# A minibinder against a putative pre-16S rRNA nuclease

The surface that this binder covers on its target, a putative pre-16S rRNA nuclease from Bacillota, consists of two helical segments, neighboring loops and a short stretch of strand. Exposed aliphatic side chains lie there among charged and polar ones. The binder, a helical protein of 76 residues, meets them mainly through its fourth helix.

Target sequence: MRKMALDIGDVRIGVATSDPLGVIASGYKTLYRKEIENIYGEVLGICQKESVDTIVIGLPRNMDGTNGNRAEISLKFGEELKKLSGDKIKIVYMDERLTSVQAERILISSGVRRDDRKKVIDKVAATIILETYLNKIS

Starting binder sequence: MKEELLERLKSILQIYIKSGEFYKDEFKSVLEEMMEVSDEEKRKEIQKIFEKVDYPRSYLLRLLKALVIIFEMEEQ

Predicted starting complex, target first:
Amino acid sequence: MRKMALDIGDVRIGVATSDPLGVIASGYKTLYRKEIENIYGEVLGICQKESVDTIVIGLPRNMDGTNGNRAEISLKFGEELKKLSGDKIKIVYMDERLTSVQAERILISSGVRRDDRKKVIDKVAATIILETYLNKIS
Amino acid sequence: MKEELLERLKSILQIYIKSGEFYKDEFKSVLEEMMEVSDEEKRKEIQKIFEKVDYPRSYLLRLLKALVIIFEMEEQ
């Protein structure tokens, strides 16, 4: 079954999915919270449609390892998904302190303009989370 | 040599960001040249990128991973 990753933000949620064998992470969709009345139902609906058995949620912890506001929001989102799905979908949390920072650093060193960097990061954040998870379990 | 490979990767990335066009054959060529000048550990990492280059929805991730490797080579 496929794996999914979520990059949870205040305005939107980035969604990435794997192939059925869990080898390749790919961007799937961006969910805009203002346009979706039941965001948890939307995420779980995608899981059913795509035969997802695992949701990986990125935790944007502070660099010292403590949870900030963004990490706490992500944890709460994942716990609500766990409640609503019961034991049918595994919820996994991945520390992402370094992935977004590393991507930003590489883009700066590559001469990518600030406006373009934000778009690149927004497009790949969930995919980075998922790729990291797939590499860890392989 | 490493500077040339880095500039080619930057060019592929910039074109992709601005136009959406992915120069796959040029990217493959750069990866092959990177493998030729890399130690065994880095060659294995580059090979993993090369094996996934045919998956369009991951192009941006593949480019970023290649840039990480080339910057690591420059630091040595």
């Amino acid at each position: 079954m496929r794996k999914m990753a979520l990059d949870i933000g205040d305005v939107r949620i980035g969604v990435a999915t794997s192939d059925p064998l869990g080898v390749i992470a790919s961007g799937y969709k961006t969910l805009y919270r203002k346009e979706i009345e039941n965001i948890y139902g939307e995420v779980l609906g995608i899981c059913q449609k795509e035969s997802v058995d695992t949701i990986v949620i990125g935790l944007p912890r502070n660099m010292d390892g403590t949870n900030g506001n963004r990490a706490e929001i992500s944890l709460k989102f994942g716990e609500e998904l766990k409640k609503l799905s019961g034991d049918k979908i595994k919820i996994v949390y991945m520390d992402e302190r370094l992935t977004s920072v590393q991507a930003e650093r590489i883009l700066i060193s590559s001469g990518v303009r600030r406006d373009d960097r934000k778009k690149v990061i927004d497009k790949v954040a969930a995919t980075i989370i998922l790729e990291t998870y797939l590499n860890k379990i392989s | 040599m490493k500077e040339e490979l880095l500039e080619r990767l930057k060019s592929i990335l910039q074109i992709y960001i601005k136009s959406g066009e992915f120069y796959k054959d040029e990217f493959k060529s750069v990866l092959e040249e990177m493998m030729e000048v890399s130690d065994e550990e880095k060659r294995k990492e580059i090979q993993k990128i090369f094996e996934k280059v045919d998956y369009p929805r991951s192009y941006l991730l593949r480019l970023l991973k290649a840039l990480v490797i080339i910057f690591e080579m420059e630091e040595q």

All structures and outcomes here come from computational prediction, and none is measured in an assay. Each mutant is built on and compared with the baseline, the best design up to that point. Mutations always refer to the binder.

## R62Q/E74I

In helix 4, Arg62 forms a salt bridge with the target's Glu131, while Glu74 has no stable contact. Consider R62Q/E74I, which is predicted to improve binding and becomes the baseline. Gln62 only grazes Glu131 and Ile74 stays clear of the target, but the binder's Leu61 gains contact with Val124. The salt bridge appears dispensable, although neither mutation can be credited alone.

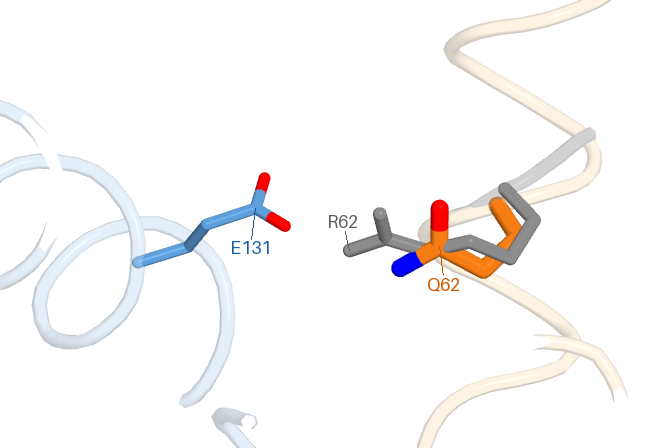
R62Q beside Glu131, with the old side chain in gray, the new one in orange and target residues in blue. Here and below, any dashes link polar atoms that lie close in one sampled model; the text counts only contacts that most of the models share.

## L61V/V68A

Along the same helix, Leu61 lies against the target's Val124, Thr127 and Glu131, and Val68 against Ile106. For this binder, L61V/V68A is expected to help binding, and both mutations are kept. Val61 exchanges Glu131 for the nonpolar Ile128, and Ala68 still reaches Ile106, though the binder's Lys65 no longer packs against Glu131. Smaller side chains may let the helix sit more snugly.

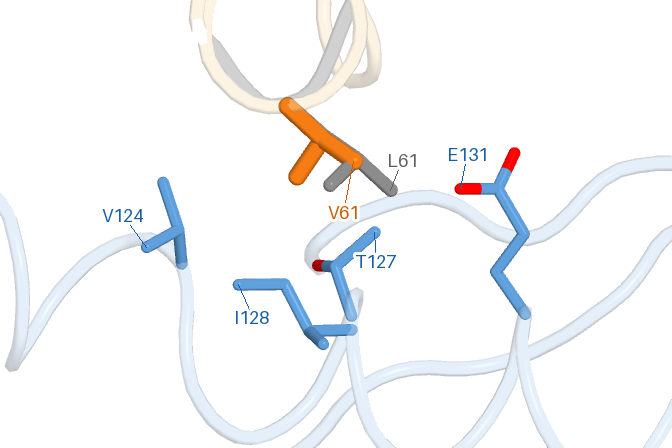
L61V with the target's Val124, Thr127, Ile128 and Glu131.

## R57H/V61S

Arg57, early in helix 4, rests on the target's Ser26, and Val61 covers Val124, Thr127 and Ile128. With R57H/V61S in place, predicted binding falls. His57 retains Ser26, whereas Ser61 gives up its packing for a hydrogen bond to Glu131, and the binder's Lys52 loses its salt bridge to that glutamate. A hydroxyl is probably a poor substitute for nonpolar cover, but His57 may share the blame.

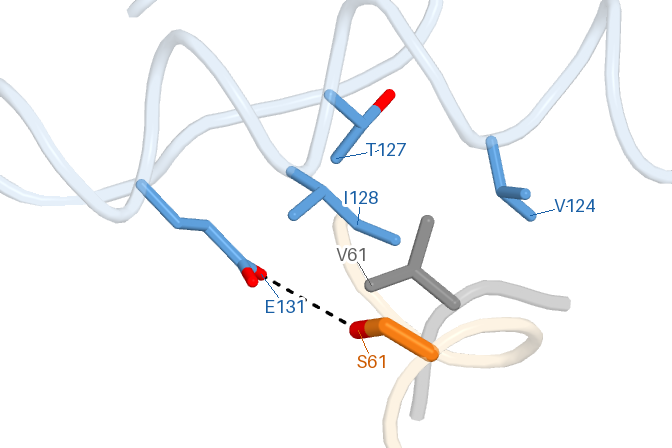
V61S with the target's Val124, Thr127, Ile128 and Glu131.

## V61R/L67F

Val61 occupies the same largely nonpolar patch, while Leu67 touches the target's Ile106. Binding-wise, the V61R/L67F variant is predicted to be severely impaired. The model cannot place it with confidence, so there are no new contacts to interpret. Burying a long, charged arginine would plausibly be costly, and the phenylalanine could add crowding.

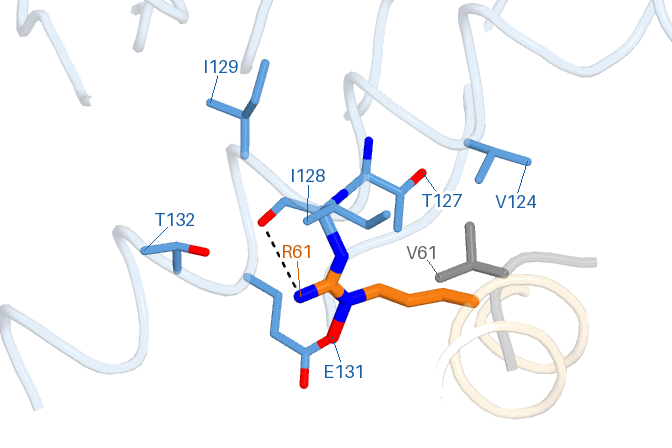
V61R near the target's Val124, Thr127, Ile128 and Glu131.

## K52Q/F71W

Lys52 in helix 3 lies across the target's Ile24 and pairs with Glu131, while Phe71 in helix 4 contacts Ser109. Under K52Q/F71W, the modelled interface becomes weaker. Gln52 merely brushes Val23, Ile24 and Glu131, Trp71 stays on Ser109, and the binder's Lys65 regains packing with Glu131. The loss of lysine's reach and charge is a likely cause, though the tryptophan is not tested separately.

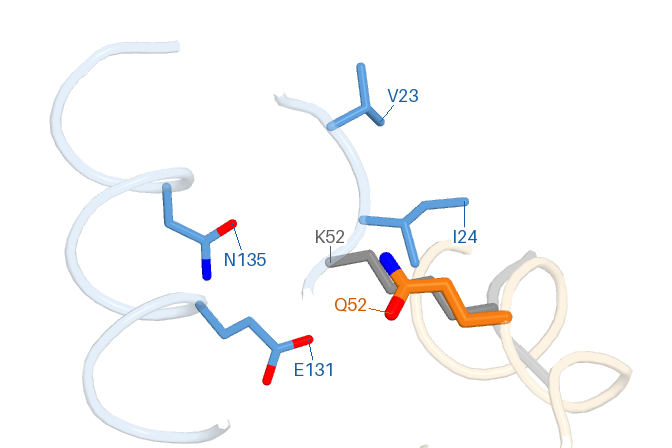
K52Q with the target's Val23, Ile24, Glu131 and Asn135.

## K10P/I17K/K52Y

In helix 1, Lys10 touches the target's Ser110, and Ile17 nestles against Val112, Asp116 and Val120. Lys52 spans Ile24 and Glu131. Consider K10P/I17K/K52Y, which is computed to worsen binding greatly and yields no reliable docked structure. Any of the changes could contribute: proline disrupts helices, lysine brings charge between two valines, and tyrosine cannot form a salt bridge.

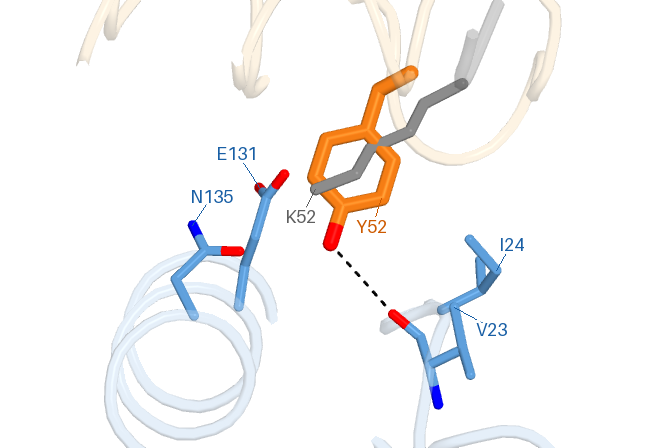
K52Y near the target's Val23, Ile24, Glu131 and Asn135.

## R57H/A68I

Arg57 contacts the target's Ser26, and the small Ala68 meets Ile106. For this binder, R57H/A68I is predicted to hinder binding. His57 keeps Ser26, Ile68 reaches Gln102 as well as Ile106, and the binder's Phe71 also gains Ile106. The added bulk may prop the helix away from its preferred position, but the recurring histidine is an equally possible cause.

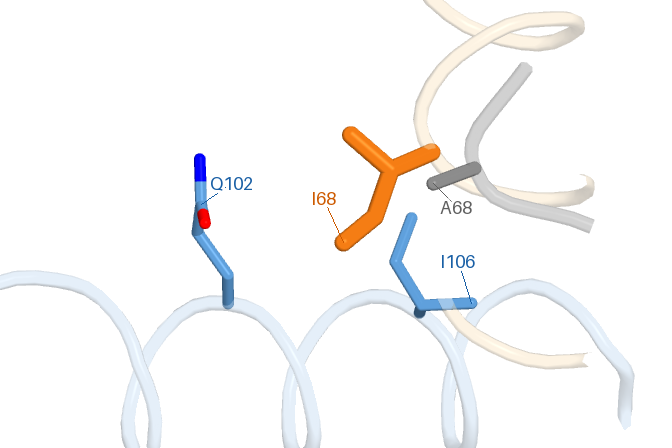
A68I with the target's Gln102 and Ile106.

## L64F

Leu64, in the middle of helix 4, sits against the target's Leu107. With L64F in place, computed binding drops. The ring touches Ile106, Leu107, Val120 and Val124, and the binder's Phe71 picks up Ile106. However, Val61 loses the target's Val124 and Ala68 loses Ile106. The phenylalanine seems to act as a wedge, gaining contacts at its neighbors' expense.

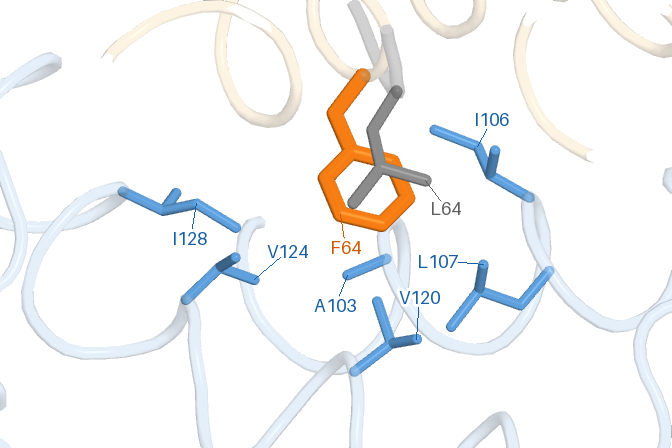
L64F among the target's Ile106, Leu107, Val120 and Val124.

## K10L/A68Q

Lys10 and Ala68 rest on the target's Ser110 and Ile106, respectively. The K10L/A68Q variant is impaired in predicted binding. Both replacements keep those partners, but the binder's Gln14 loses its hydrogen bond to the backbone of Gly111. This is again consistent with limited room at position 68, although the leucine could instead be unsettling helix 1.

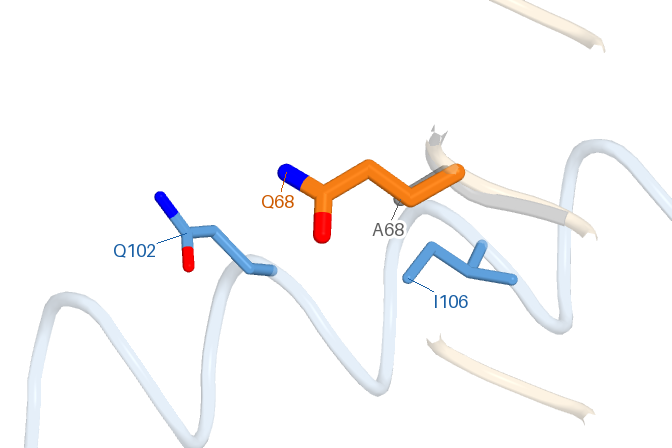
A68Q with the target's Gln102 and Ile106.

## S58R

Ser58 in helix 4 makes only glancing contact with the target's Ala25. Under S58R, the interface is expected to weaken. Arg58 packs against Ile24 and no other contact changes, so the contacts do not explain the decline.

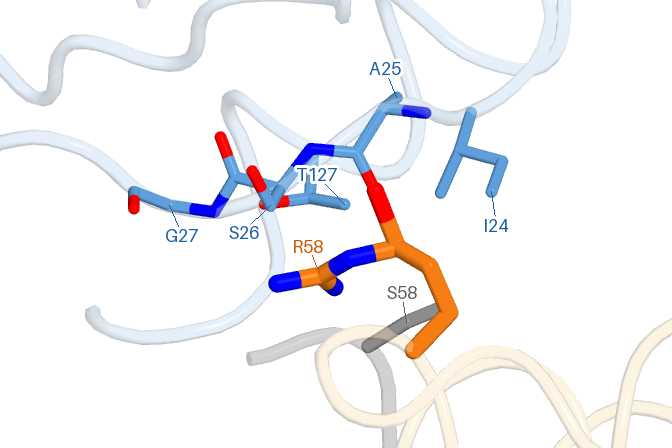
S58R near the target's Ile24, Ala25, Ser26 and Thr127.

## S58D/K65R/F71W

Ser58 skims the target's Ala25, Lys65 forms a salt bridge with Glu131, and Phe71 lies on Ser109. Consider S58D/K65R/F71W, which worsens binding in the prediction. Arg65 preserves the bridge, but Asp58 only grazes Lys123, Val124 and Thr127, and Trp71 scarcely reaches Arg105. The binder's Lys10 gains a hydrogen bond to the Ser109 backbone, while Ala68 loses Ile106. Looser packing late in helix 4 may be responsible.

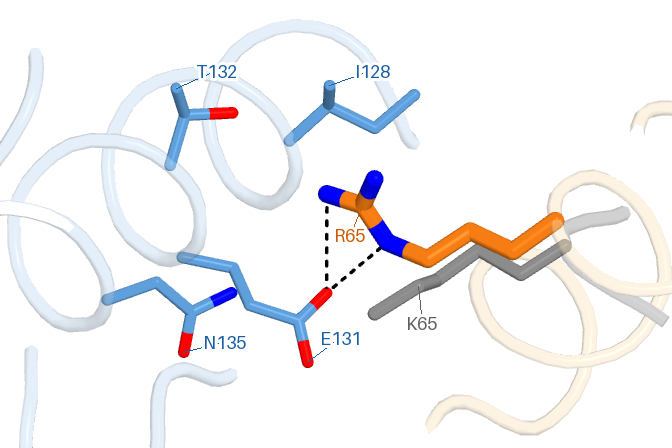
K65R with the target's Ile128, Glu131, Thr132 and Asn135.

## K65F

Lys65 in helix 4 pairs with the target's Glu131. For this binder, K65F is predicted to help binding, and it enters the baseline. Phe65 packs against Leu98, Ile128 and Glu131. Elsewhere, the binder's Glu45 gains a salt bridge to Arg97, Lys10 packs on Ser109 and hydrogen-bonds to its backbone, and Ala68 loses Ile106. Covering nonpolar surface with a ring is apparently worth more here than an exposed ion pair.

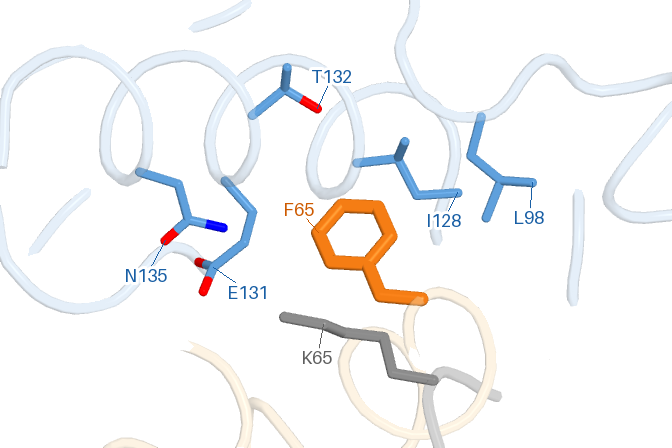
K65F with the target's Leu98, Ile128, Glu131 and Thr132.

## M1G/R57E/L67I

Met1, at the binder's N-terminus, has no lasting contact, whereas Arg57 touches the target's Ser26 and Leu67 touches Ile106. With M1G/R57E/L67I in place, predicted binding rises, and all three are carried forward. Gly1 remains free, Glu57 adds Ile24 to Ser26, and Ile67 keeps Ile106. The binder's Leu64 also gains Ile106, though Lys10 loses its bond to the Ser109 backbone. Closer packing is a reasonable explanation, but the individual contributions are unresolved.

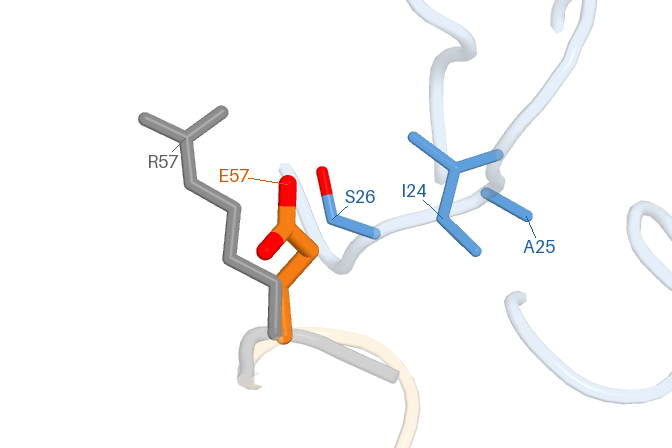
R57E with the target's Ile24, Ala25 and Ser26.

## I17V/F71E

Ile17 contacts the target's Val112, Asp116 and Val120, and Phe71 now rests on Ile106. Binding-wise, the I17V/F71E variant is modelled as improved, and it becomes the baseline. Val17 keeps the same partners, while Glu71 forms a salt bridge with Arg105. In helix 1, Lys10 hydrogen-bonds to Ser109, Leu13 reaches Leu107, and Gln14 trades its Gly111 bond for packing on Ser110. The smaller valine may let this helix settle, and the new charge pair may also contribute.

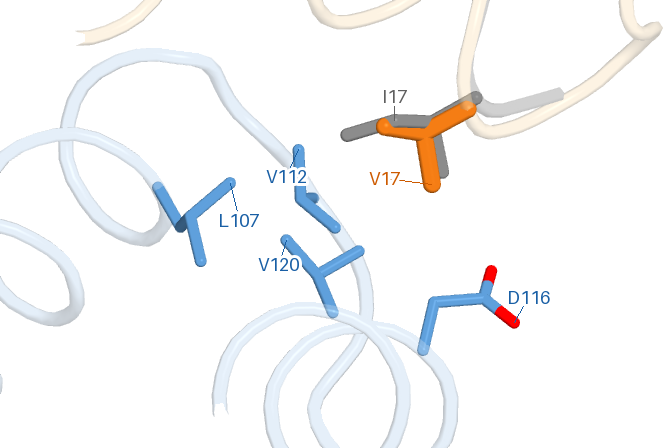
I17V with the target's Leu107, Val112, Asp116 and Val120.

## K48P/Y55E

Lys48 in helix 3 packs against the target's Asn135 and hydrogen-bonds to its backbone and to Ser138. Tyr55, in the following loop, covers Ile24. Under K48P/Y55E, the computed interface becomes weaker. Pro48 still touches Asn135 but loses the hydrogen bonds, and Glu55 remains on Ile24. The binder's Glu57 loses Ile24, and Phe65 loses a contact with Arg97. Missing bonds, helix distortion and removal of the aromatic ring could all matter.

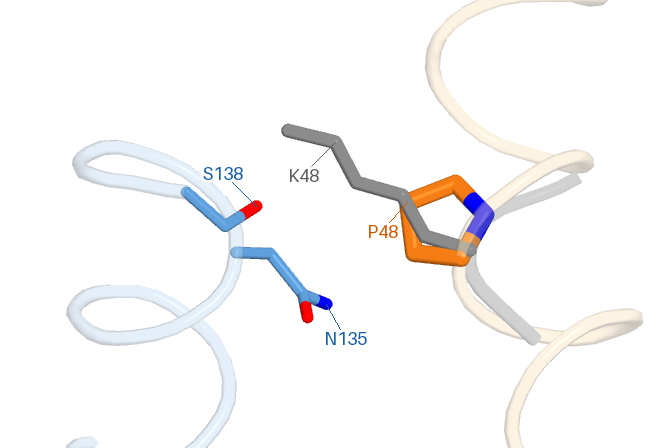
K48P with the target's Asn135 and Ser138.

## K52S

Lys52 now packs against the target's Ile24 and Glu131, forms a salt bridge with the latter and hydrogen-bonds to Asn135. Consider K52S, which is expected to worsen binding. Ser52 retains only a faint contact with Ile24. This single mutation supports what the glutamine and tyrosine mutants suggest: the site seems to need both a long aliphatic stem and a positive tip.

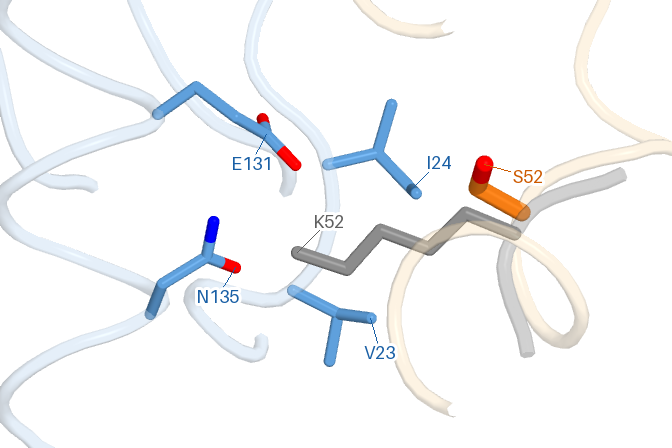
K52S with the target's Val23, Ile24, Glu131 and Asn135.

## K48N/K52S

Lys48 bonds to the target's Asn135 and Ser138, and Lys52 engages Ile24, Glu131 and Asn135. For this binder, K48N/K52S hinders predicted binding. Asn48 touches Asn135 without hydrogen bonding, Ser52 only skims Ile24 and Glu131, and the binder's Glu57 loses Ile24. Asparagine may be too short to stand in for lysine, but K52S is unfavorable by itself, so the cost of K48N is uncertain.

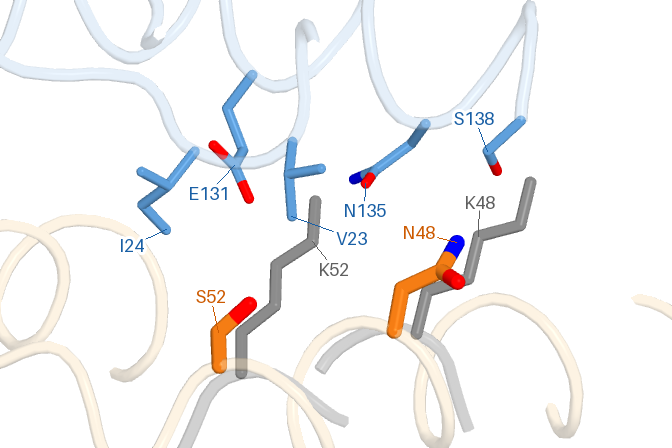
K48N/K52S near the target's Ile24, Glu131, Asn135 and Ser138.

## K10E

Lys10 hydrogen-bonds to the target's Ser109 and packs against it and Ser110. With K10E in place, predicted binding stays about level, and the baseline is retained. Glu10 keeps the hydrogen bond and the Ser110 contact, while the binder's Gln14 gains Gly111. A serine hydroxyl can donate or accept a hydrogen bond, which may explain why either charge is tolerated.

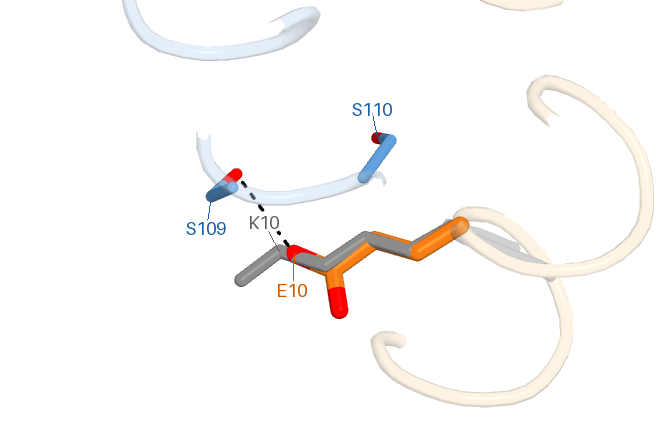
K10E with the target's Ser109 and Ser110.

## The resulting complex

The best design overall carries M1G/I17V/R57E/L61V/R62Q/L64 unchanged alongside K65F/L67I/V68A/F71E/E74I. Its interface is modelled with confidence, and it is predicted to bind far better than the starting design.

Final binder sequence: GKEELLERLKSILQIYVKSGEFYKDEFKSVLEEMMEVSDEEKRKEIQKIFEKVDYPESYLVQLLFAIAIIEEMIEQ

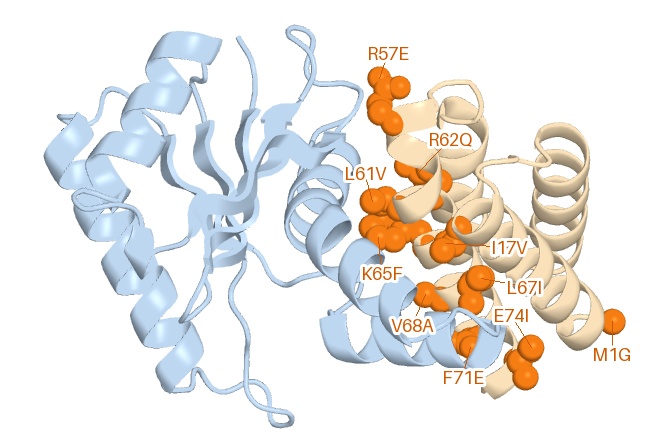
The final complex, with the target in pale blue, the binder in pale orange and side chains that differ from the start as orange spheres.

## What the predictions favor

The predictions favor compact aliphatic side chains at the center of the interface. The binder's Leu60, Val61, Leu64 and Ile67 together cover the target's Ile106, Leu107, Val120, Val124 and Thr127, while Val17 fits against Val112 and Val120. An aromatic ring suits position 65, where it reaches the target's Leu98 and Ile128, but is disfavored next door at 64.

Around this core, the predictions favor long side chains that complement the target's polar groups. The clearest case is the binder's Lys52, spanning Ile24, Glu131 and Asn135. Less directly supported are Lys48 toward Asn135 and Ser138, Tyr55 and Glu57 on Ile24, Glu71 opposite Arg105, and Glu45 and Glu72 opposite Arg97. Binder position 10 accepts lysine or glutamate beside Ser109.

The changes to avoid on single-mutation evidence are phenylalanine at binder position 64, arginine at 58 and serine at 52. Combined mutants also caution against polar or charged residues at 61 and 17, enlarging Ala68, histidine at 57, tryptophan at 71 and proline within the helices.